# Mutating an antibody Fv against a protein-tyrosine-phosphatase

The target, a protein-tyrosine-phosphatase from Streptomycetaceae: MSVSRYRVCFVCTGNICRSPMAESVFRRALADRGLDGRVVVASAGTGGWHTGEPADPRATAALLAAGYDAGHTARQFRVDWFGRYDLVVALDRGHQRQLLRMAPTDQDILKIRLLRSFDPAAGPDGPDGPDVDVPDPYYGPDSGFEECLELIEAAMPGLLEAVAEQLGEPLAEKDPTP

The starting antibody Fv: VH: EVQLQESGPSLVKPSQTLSLTCSVTGDSVSVNLWSWIRKFPGNKLEYMGYINHDGTRYYHPSLKSRISITRDTSKNQYYLQLNSVTTEDTATYYCARFVEDYWGQGTSVTVSS VL: DIVLTQSPATLSVTPGDSVSLSCRASQSVLNVLHWYQQKSHESPRLLIKYANQLESGIPSRFSGSGSGTDFTLSINSVETEDFGMYFCQQDKSSPVTFGGGTKLEIK

In silico complex, binder last:
């Protein structure tokens, strides 16, 4: 068993806004590092209201404008899916709590991480406490989707480093300039 | 069997810092989400905050400027620190494991001169 | 903040009666609402999660219903050990909030 794929699932409420954007952004980050053959990336919702639907048109537009793939079919996260993924990434603390209530074992609990816990600028120990949520853009203006995408992108270097460490693949340090 | 036990002072003077310890046995504070909840006179509950296994924290916004929740995995303990207390902080304080399926016995804290 | 309003504040019943306790949210919490019991001199105990999912070890006379803003905890044939306080809690949105409680007491 020389190589196994690491499996990551992003979770938000409906799987049409935040988690499809996170899925697309992370898949591209992996491809840019040559790791896309080593990692399975997926997304799901805590609810099933949108099962079978594509991403919200506004999420699609934000992804395409930034050059990401926007193909998506919404799914509901099920309890047996803790066995299918090595890392379950919640987009906000509400999603995090819902997944924790669902997880049947301590090993499944440890798979649940908050997306912005990977963003060093979001620091969990700051004097004002961390703002670790990616806000729900669904009921707001279109600019909320661009802001959501920016917060997602900011967490990707830390997430990528964590996943690469699990693969035993130290990352070549990326030049910090654009 | 998971057990949680609060310890700390039962009397604190106004303007001082309230410091409580939750000692956990039968589970690890490095796994799961660990909460502080308090019950005021008159049976009102307030969810004060938590620390999760991944290091993320949540603090009730009304407490954010004066609350800190931390842990020590080597002692299997987690802590509440509440600065600048007033008589309105008089309550029974509980530690609890998420999904609040295991609670400590609670410790009564009075803030009085 | 999402405010949870529980009614009635006190409910006086005889063992064997069936009762319903109301929790109303100021805005939708979807199904992310939980019910707790606290008996005198005890710590709170989780009864129901996600509006209608009975926690392991909780007697089947307890049930929950509702979604969105209106939720109900029902107790079929109240037993003497059921007297105490009942609280609803939402953790869909920050801040996490509790209702003011309903006291279930013997008539």
């Amino acid at each position: 068993m020389s190589v196994s794929r690491y499996r990551v699932c992003f979770v938000c409420t409906g799987n049409i806004c935040r988690s499809p954007m996170a899925e697309s952004v992370f898949r591209r980050a992996l491809a840019d590092r040559g790791l896309d053959g080593r990692v399975v990336v997926a997304s799901a919702g805590t609810g099933g209201w949108h099962t079978g639907e594509p991403a919200d048109p506004r999420a699609t537009a934000a992804l395409l404008a930034a050059g990401y793939d926007a193909g998506h079919t919404a799914r509901q996260f099920r309890v047996d899916w803790f066995g299918r993924y090595d890392l379950v990434v919640a987009l906000d603390r509400g999603h995090q709590r819902q997944l924790l209530r669902m997880a049947p074992t301590d090993q499944d609990i440890l798979k649940i991480r908050l997306l912005r816990s990977f963003d060093p600028a979001a620091g969990p120990d700051g004097p004002d406490g961390p703002d670790v949520d990616v806000p729900d853009p669904y009921y707001g203006p279109d600019s909320g989707f661009e802001e959501c995408l920016e917060l997602i992108e900011a967490a990707m270097p830390g997430l990528l480093e964590a996943v690469a460490e699990q693969l035993g693949e130290p990352l070549a340090e990326k030049d910090p300039t654009p | 069997e998971v057990q949680l036990q609060e310890s700390g002072p039962s009397l604190v003077k106004p303007s001082q810092t309230l410091s409580l310890t939750c000692s956990v046995t039968g589970d690890s504070v490095s796994v799961n989400l660990w909460s502080w909840i308090r019950k005021f006179p008159g049976n009102k509950l307030e969810y004060m905050g938590y620390i999760n296994h991944d290091g993320t924290r949540y603090y009730h916004p009304s407490l954010k400027s004066r609350i800190s929740i931390t842990r020590d995995t080597s002692k299997n303990q987690y802590y509440l620190q509440l600065n600048s207390v007033t008589t309105e902080d008089t309550a029974t304080y509980y530690c609890a494991r998420f999904v609040e399926d295991y609670w400590g016995q609670g410790t009564s804290v009075t803030v009085s001169s | 903040d999402i405010v949870l309003t529980q009614s009635p504040a006190t409910l006086s019943v005889t063992p064997g009666d069936s009762v319903s306790l109301s929790c109303r949210a100021s805005q939708s919490v979807l199904n992310v609402l939980h019910w707790y019991q606290q008996k005198s001199h005890e710590s709170p105990r989780l009864l129901i999660k996600y509006a209608n999912q009975l926690e392991s070890g909780i007697p089947s006379r307890f049930s929950g219903s509702g979604s969105g803003t209106d939720f109900t905890l029902s107790i079929n044939s109240v037993e003497t050990e059921d007297f105490g306080m009942y609280f609803c809690q939402q953790d869909k949105s920050s801040p996490v909030t509790f209702g003011g409680g309903t006291k279930l007491e013997i008539k």

The site centres on a helical stretch of the target bearing R93, Q96, R97, Q98, L100 and R101, beside a patch running from I109 to L114. Numbering is sequential along each chain. Antibody residues are marked heavy or light, and unmarked residues belong to the target. All structures and outcomes here come from computation, not from an assay. The starting Fv is the first running best.

## Heavy D54Y + light Q89H

Heavy D54 forms a salt bridge with R113 and hydrogen bonds with Q96 and the L114 backbone. Light Q89 hydrogen-bonds to R101. Carrying these mutations, the binder is predicted to attach far less firmly. No reliable arrangement of the complex emerges, but lost charge pairing or crowding by the new rings could be responsible.

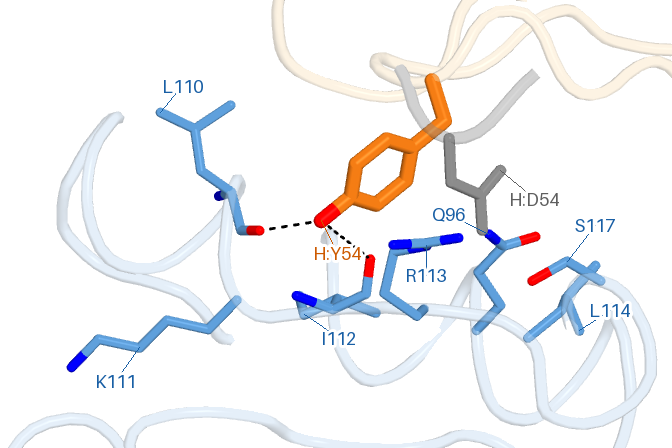
Heavy D54Y near Q96, R113 and L114, with the old side chain gray, the new one orange and target residues blue. Here and below, any dashes link polar atoms that lie close in one sampled model; only those that persist from model to model count as bonds in the text.

## Heavy Y58D + heavy F98W

Heavy Y58 rests against R93, and heavy F98 against R97, L100 and R101. With both mutations, predicted binding is about level with the running best, which stays unchanged. The aspartate forms salt bridges with R93 and R97, but the tryptophan misses L100, and light Q89 loses its bond to R101. Gains and losses may cancel.

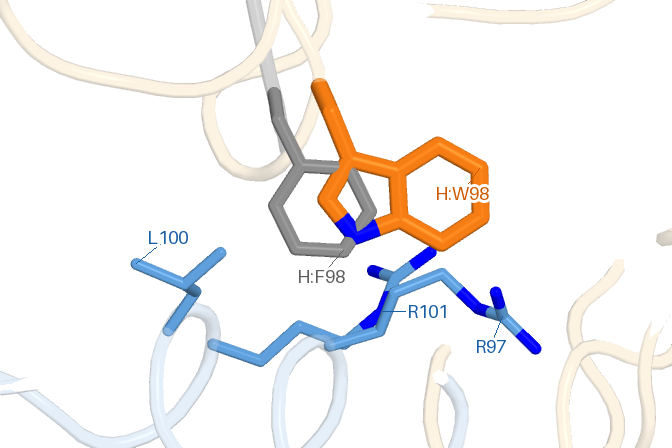
Heavy F98W beside R97, L100 and R101.

## Heavy D54S + heavy E100I

Both original residues form salt bridges, heavy D54 with R113 and heavy E100 with R101. When the mutations enter the running best, modelled binding declines sharply. The serine still touches R113, the isoleucine has no stable partner, and heavy T56 lets go of Q96 and L114. Removing two acids from an arginine-rich interface probably explains the loss.

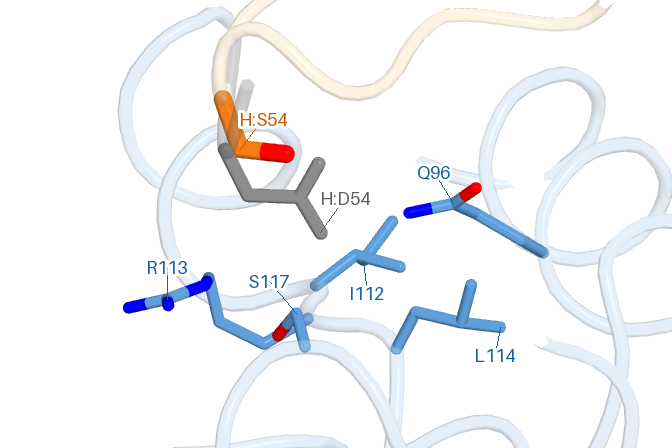
Heavy D54S with Q96, R113 and L114.

## Heavy G55T + heavy Y58N

Heavy G55 grazes P124, while heavy Y58 lies against R93. After these mutations, the binder is expected to bind much as before, and neither is kept. The threonine makes no lasting contact. The asparagine hydrogen-bonds to R93 as the heavy R57 backbone stops doing so, suggesting that a small polar side chain can substitute for this ring.

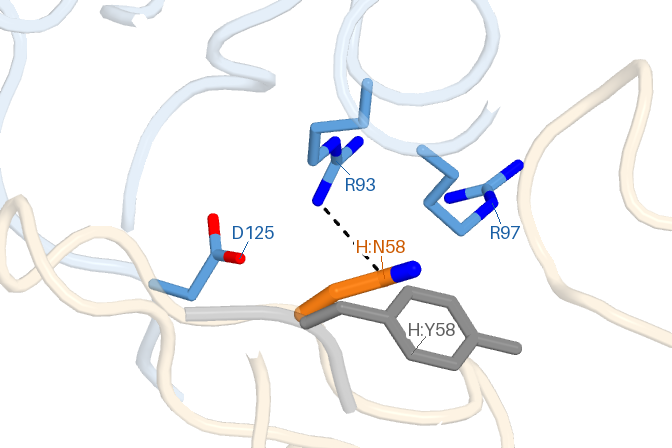
Heavy Y58N near R93, R97 and D125.

## Heavy R57S + light Y50L

Heavy R57 pairs with D125 and bonds through its backbone to R93. Light Y50 lies against Q98 and R101 and hydrogen-bonds to the Q98 backbone. Engineered into the running best, the mutations greatly loosen predicted binding. Neither new residue holds a contact, the binder shifts, and heavy Y50 loses R97. Either original residue may help seat the Fv.

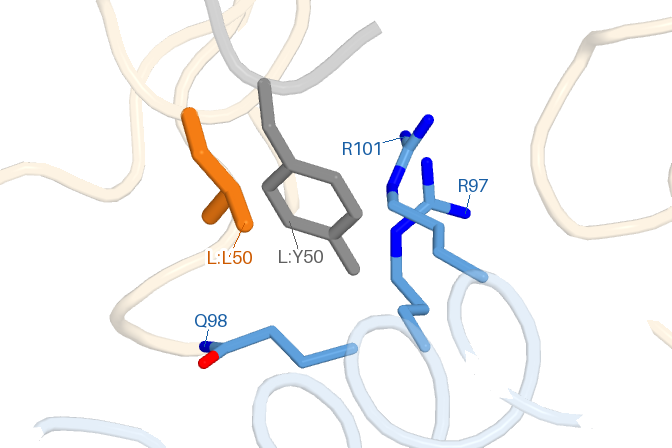
Light Y50L beside R97, Q98 and R101.

## Heavy F98E + light V32L

Heavy F98 contacts R97, L100 and R101, and light V32 touches Q98. Carrying this pair, the binder is expected to attach much less firmly. Its placement is too uncertain to assign contacts. Burying a charge near L100 could be costly despite the nearby arginines, or the leucine could crowd Q98.

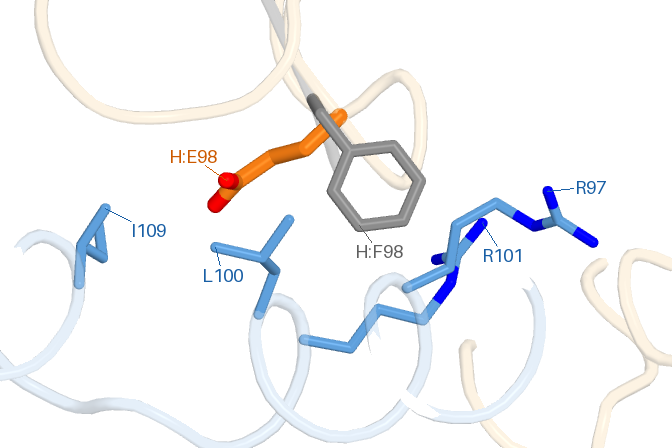
Heavy F98E, laid onto the earlier design's pose, with R97, L100, R101 and I109.

## Heavy V31A + heavy Y50F

Heavy V31 sits against D106 and L110, while heavy Y50 both touches and hydrogen-bonds to R97. With these mutations, computed binding falls far below the running best. The mutant has no dependable docked structure. Each mutation trims something plausibly useful, nonpolar surface in one case and a hydroxyl in the other, but their effects cannot be separated.

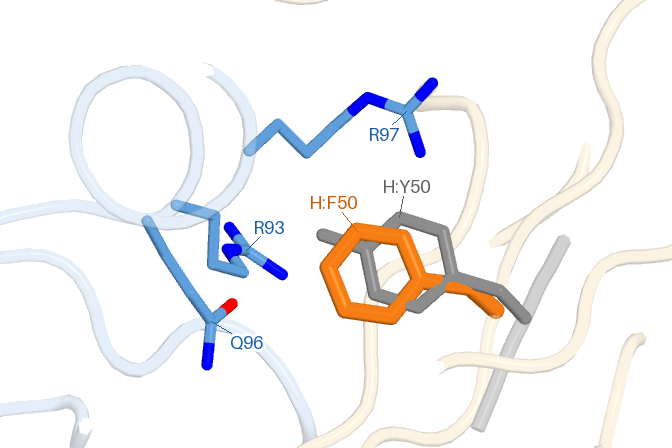
Heavy Y50F near R93, Q96 and R97.

## Heavy Y58R + light Y50Q

Heavy Y58 meets R93, and light Y50 meets Q98 and R101. When both are replaced, predicted binding declines steeply. The new contacts cannot be determined. Since heavy position 58 tolerates aspartate and asparagine, repulsion between its new arginine and R93 is a reasonable suspect, as is loss of the light-chain ring.

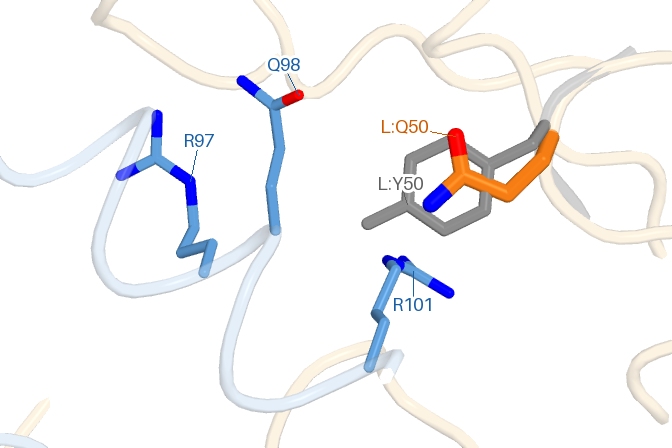
Light Y50Q, superimposed on the earlier design's pose, with R97, Q98 and R101.

## Light L30D + light K92Y

Light L30 leans on W49, and light K92 brushes G94 and R97. After these mutations, the binder is predicted to bind tighter, and this mutant becomes the running best. Both new residues touch the target only lightly, so their own contacts do not explain the gain. Elsewhere, heavy Y50 gains a hydrogen bond to Q96, heavy R57 reaches P124 and heavy Y59 reaches P130. Adding an acid and removing a lysine may suit this positively charged site.

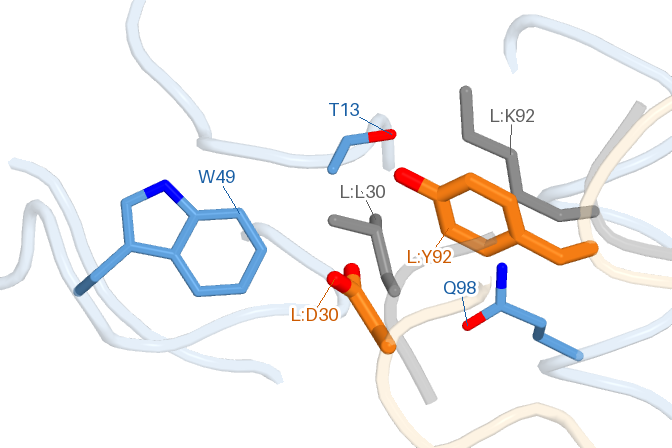
Light L30D + light K92Y with T13, W49 and Q98.

## Heavy N52F + light V96I

Heavy N52 scarcely reaches Q96, L100 and I112, while light V96 rests on R97. Engineered into the running best, the mutations tighten modelled binding, and both are carried forward. The phenylalanine fits against Q96, L100, I109 and I112, and the isoleucine retains R97. Filling a largely hydrophobic recess is the likely benefit, although neither mutation is tested alone. The gain comes even though heavy E100 loses its salt bridge to R101.

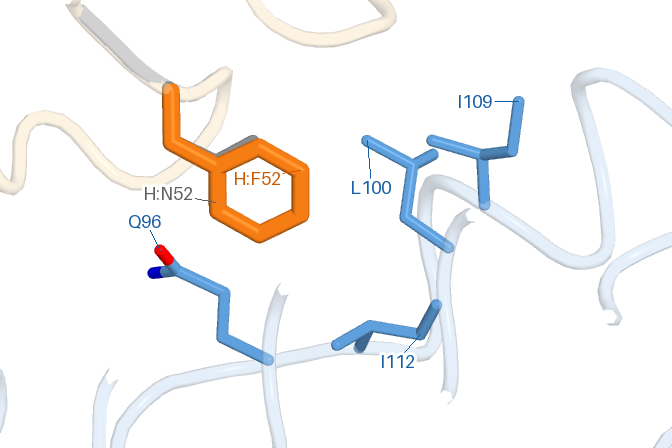
Heavy N52F among Q96, L100, I109 and I112.

## Heavy D54M + light Y50H + light I96W

In the running best, heavy D54 holds R113 and the L114 backbone, light Y50 touches R101, and light I96 touches R97. Carrying all three mutations, the binder is predicted to attach far less firmly. No trustworthy binding position results. Methionine cannot pair with the charge of R113, though the more polar histidine or bulky tryptophan may also contribute.

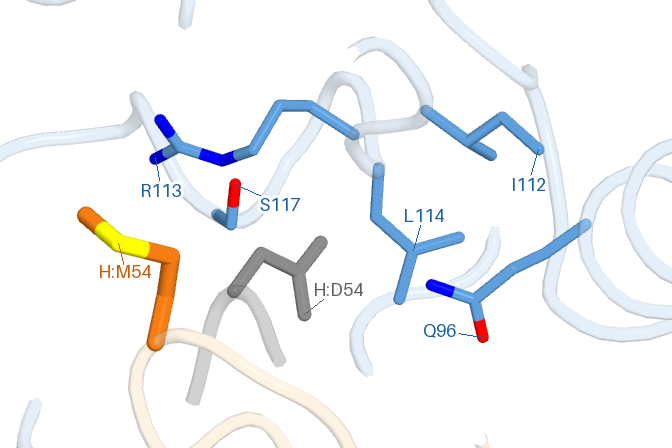
Heavy D54M near Q96, R113 and L114.

## Heavy F52Q + light S93G + light S94F

Heavy F52 contacts Q96, L100, I109 and I112, while light S93 and light S94 skim R97. With these mutations, predicted binding is sharply down against the running best. The glutamine hydrogen-bonds to Q96 and keeps L100 but loses both isoleucines. Light F94 meets R93 and R97, and the glycine has no steady partner. The added contacts apparently cannot offset lost hydrophobic packing or a more flexible light-chain loop.

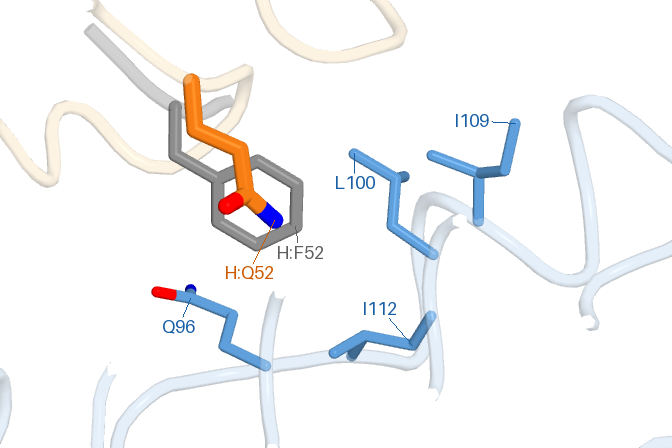
Heavy F52Q with Q96, L100, I109 and I112.

## Heavy H53K + heavy Y59F + light D91N

Heavy H53 hydrogen-bonds to the I109 and I112 backbones, and heavy Y59 now touches D125. Light D91 pairs with R101 and bonds through its backbone to R97. When these mutations are introduced, computed binding declines greatly. The complex has no convincing geometry. Lysine probably cannot reproduce the histidine's bonds, and asparagine lacks the charge that complements R101.

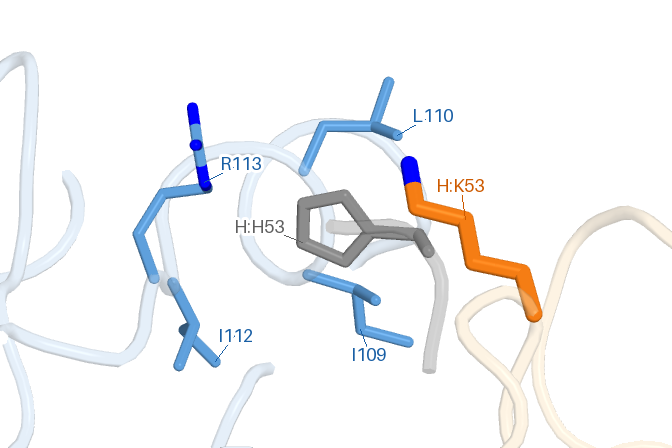
Heavy H53K beside I109, L110, I112 and R113.

## Heavy F98G + heavy E100S + light Y50F

Heavy F98 lies against R97, L100 and R101. Heavy E100 now only grazes R101, on which light Y50 rests. After these mutations, the binder is expected to bind tighter, and the mutant becomes the running best. The glycine makes almost no contact, but heavy S100 hydrogen-bonds to R101 and light F50 spans Q98, R101 and M102. Heavy D101 gains a salt bridge to R101 and heavy V99 reaches R97, while heavy F52 loses L100. Removing the ring at heavy position 98 may let its loop settle around the arginines, though no single mutation can be credited.

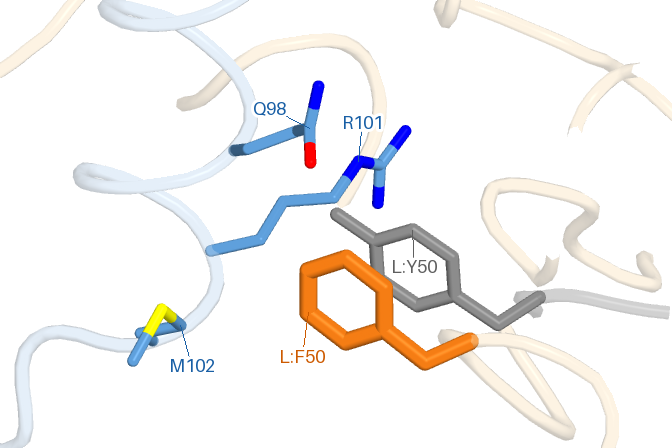
Light Y50F with Q98, R101 and M102.

## What this target wants from a binder

The best design overall: VH: EVQLQESGPSLVKPSQTLSLTCSVTGDSVSVNLWSWIRKFPGNKLEYMGYIFHDGTRYYHPSLKSRISITRDTSKNQYYLQLNSVTTEDTATYYCARGVSDYWGQGTSVTVSS VL: DIVLTQSPATLSVTPGDSVSLSCRASQSVDNVLHWYQQKSHESPRLLIKFANQLESGIPSRFSGSGSGTDFTLSINSVETEDFGMYFCQQDYSSPITFGGGTKLEIK

It carries heavy N52F + heavy F98G + heavy E100S + light L30D + light Y50F + light K92Y + light V96I, and is predicted to bind far better than the starting Fv.

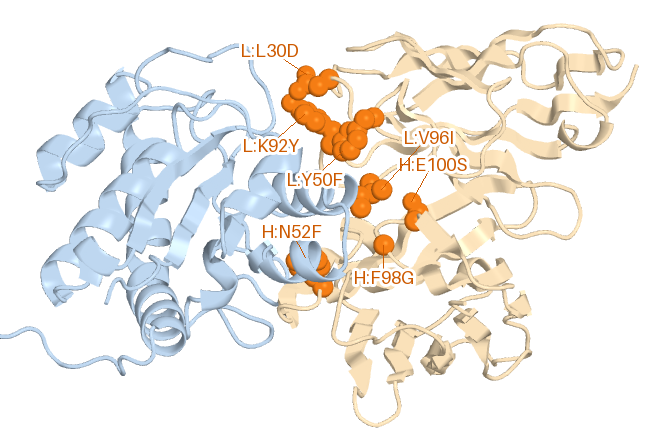
The whole final complex, with the target pale blue, the binder pale orange and side chains that differ from the start as orange spheres.

The predictions favor acidic and polar partners for the target's arginines. Heavy D54 pairs with R113. Light D91 and heavy D101 pair with R101, supported by hydrogen bonds from heavy S100, light H34, light Y36 and light Q89. Heavy Y50 bonds to Q96 and R97, heavy T56 to Q96, and heavy H53 to the backbone at I109 and I112.

They also favor phenylalanine at heavy position 52, against I109 and I112, a six-membered aromatic ring at light position 50, and a branched aliphatic residue at light position 96. Heavy position 98 needs no ring, at least alongside heavy S100 and light F50, and heavy position 58 accepts small polar or acidic residues.

The predictions disfavor mutants that replace heavy D54, disturb heavy Y50, heavy H53, heavy R57 or light D91, put arginine opposite R93, or place glutamate at heavy position 98. Because every mutant combines mutations, these preferences are inferences, best supported where they recur, at heavy position 54 and light position 50.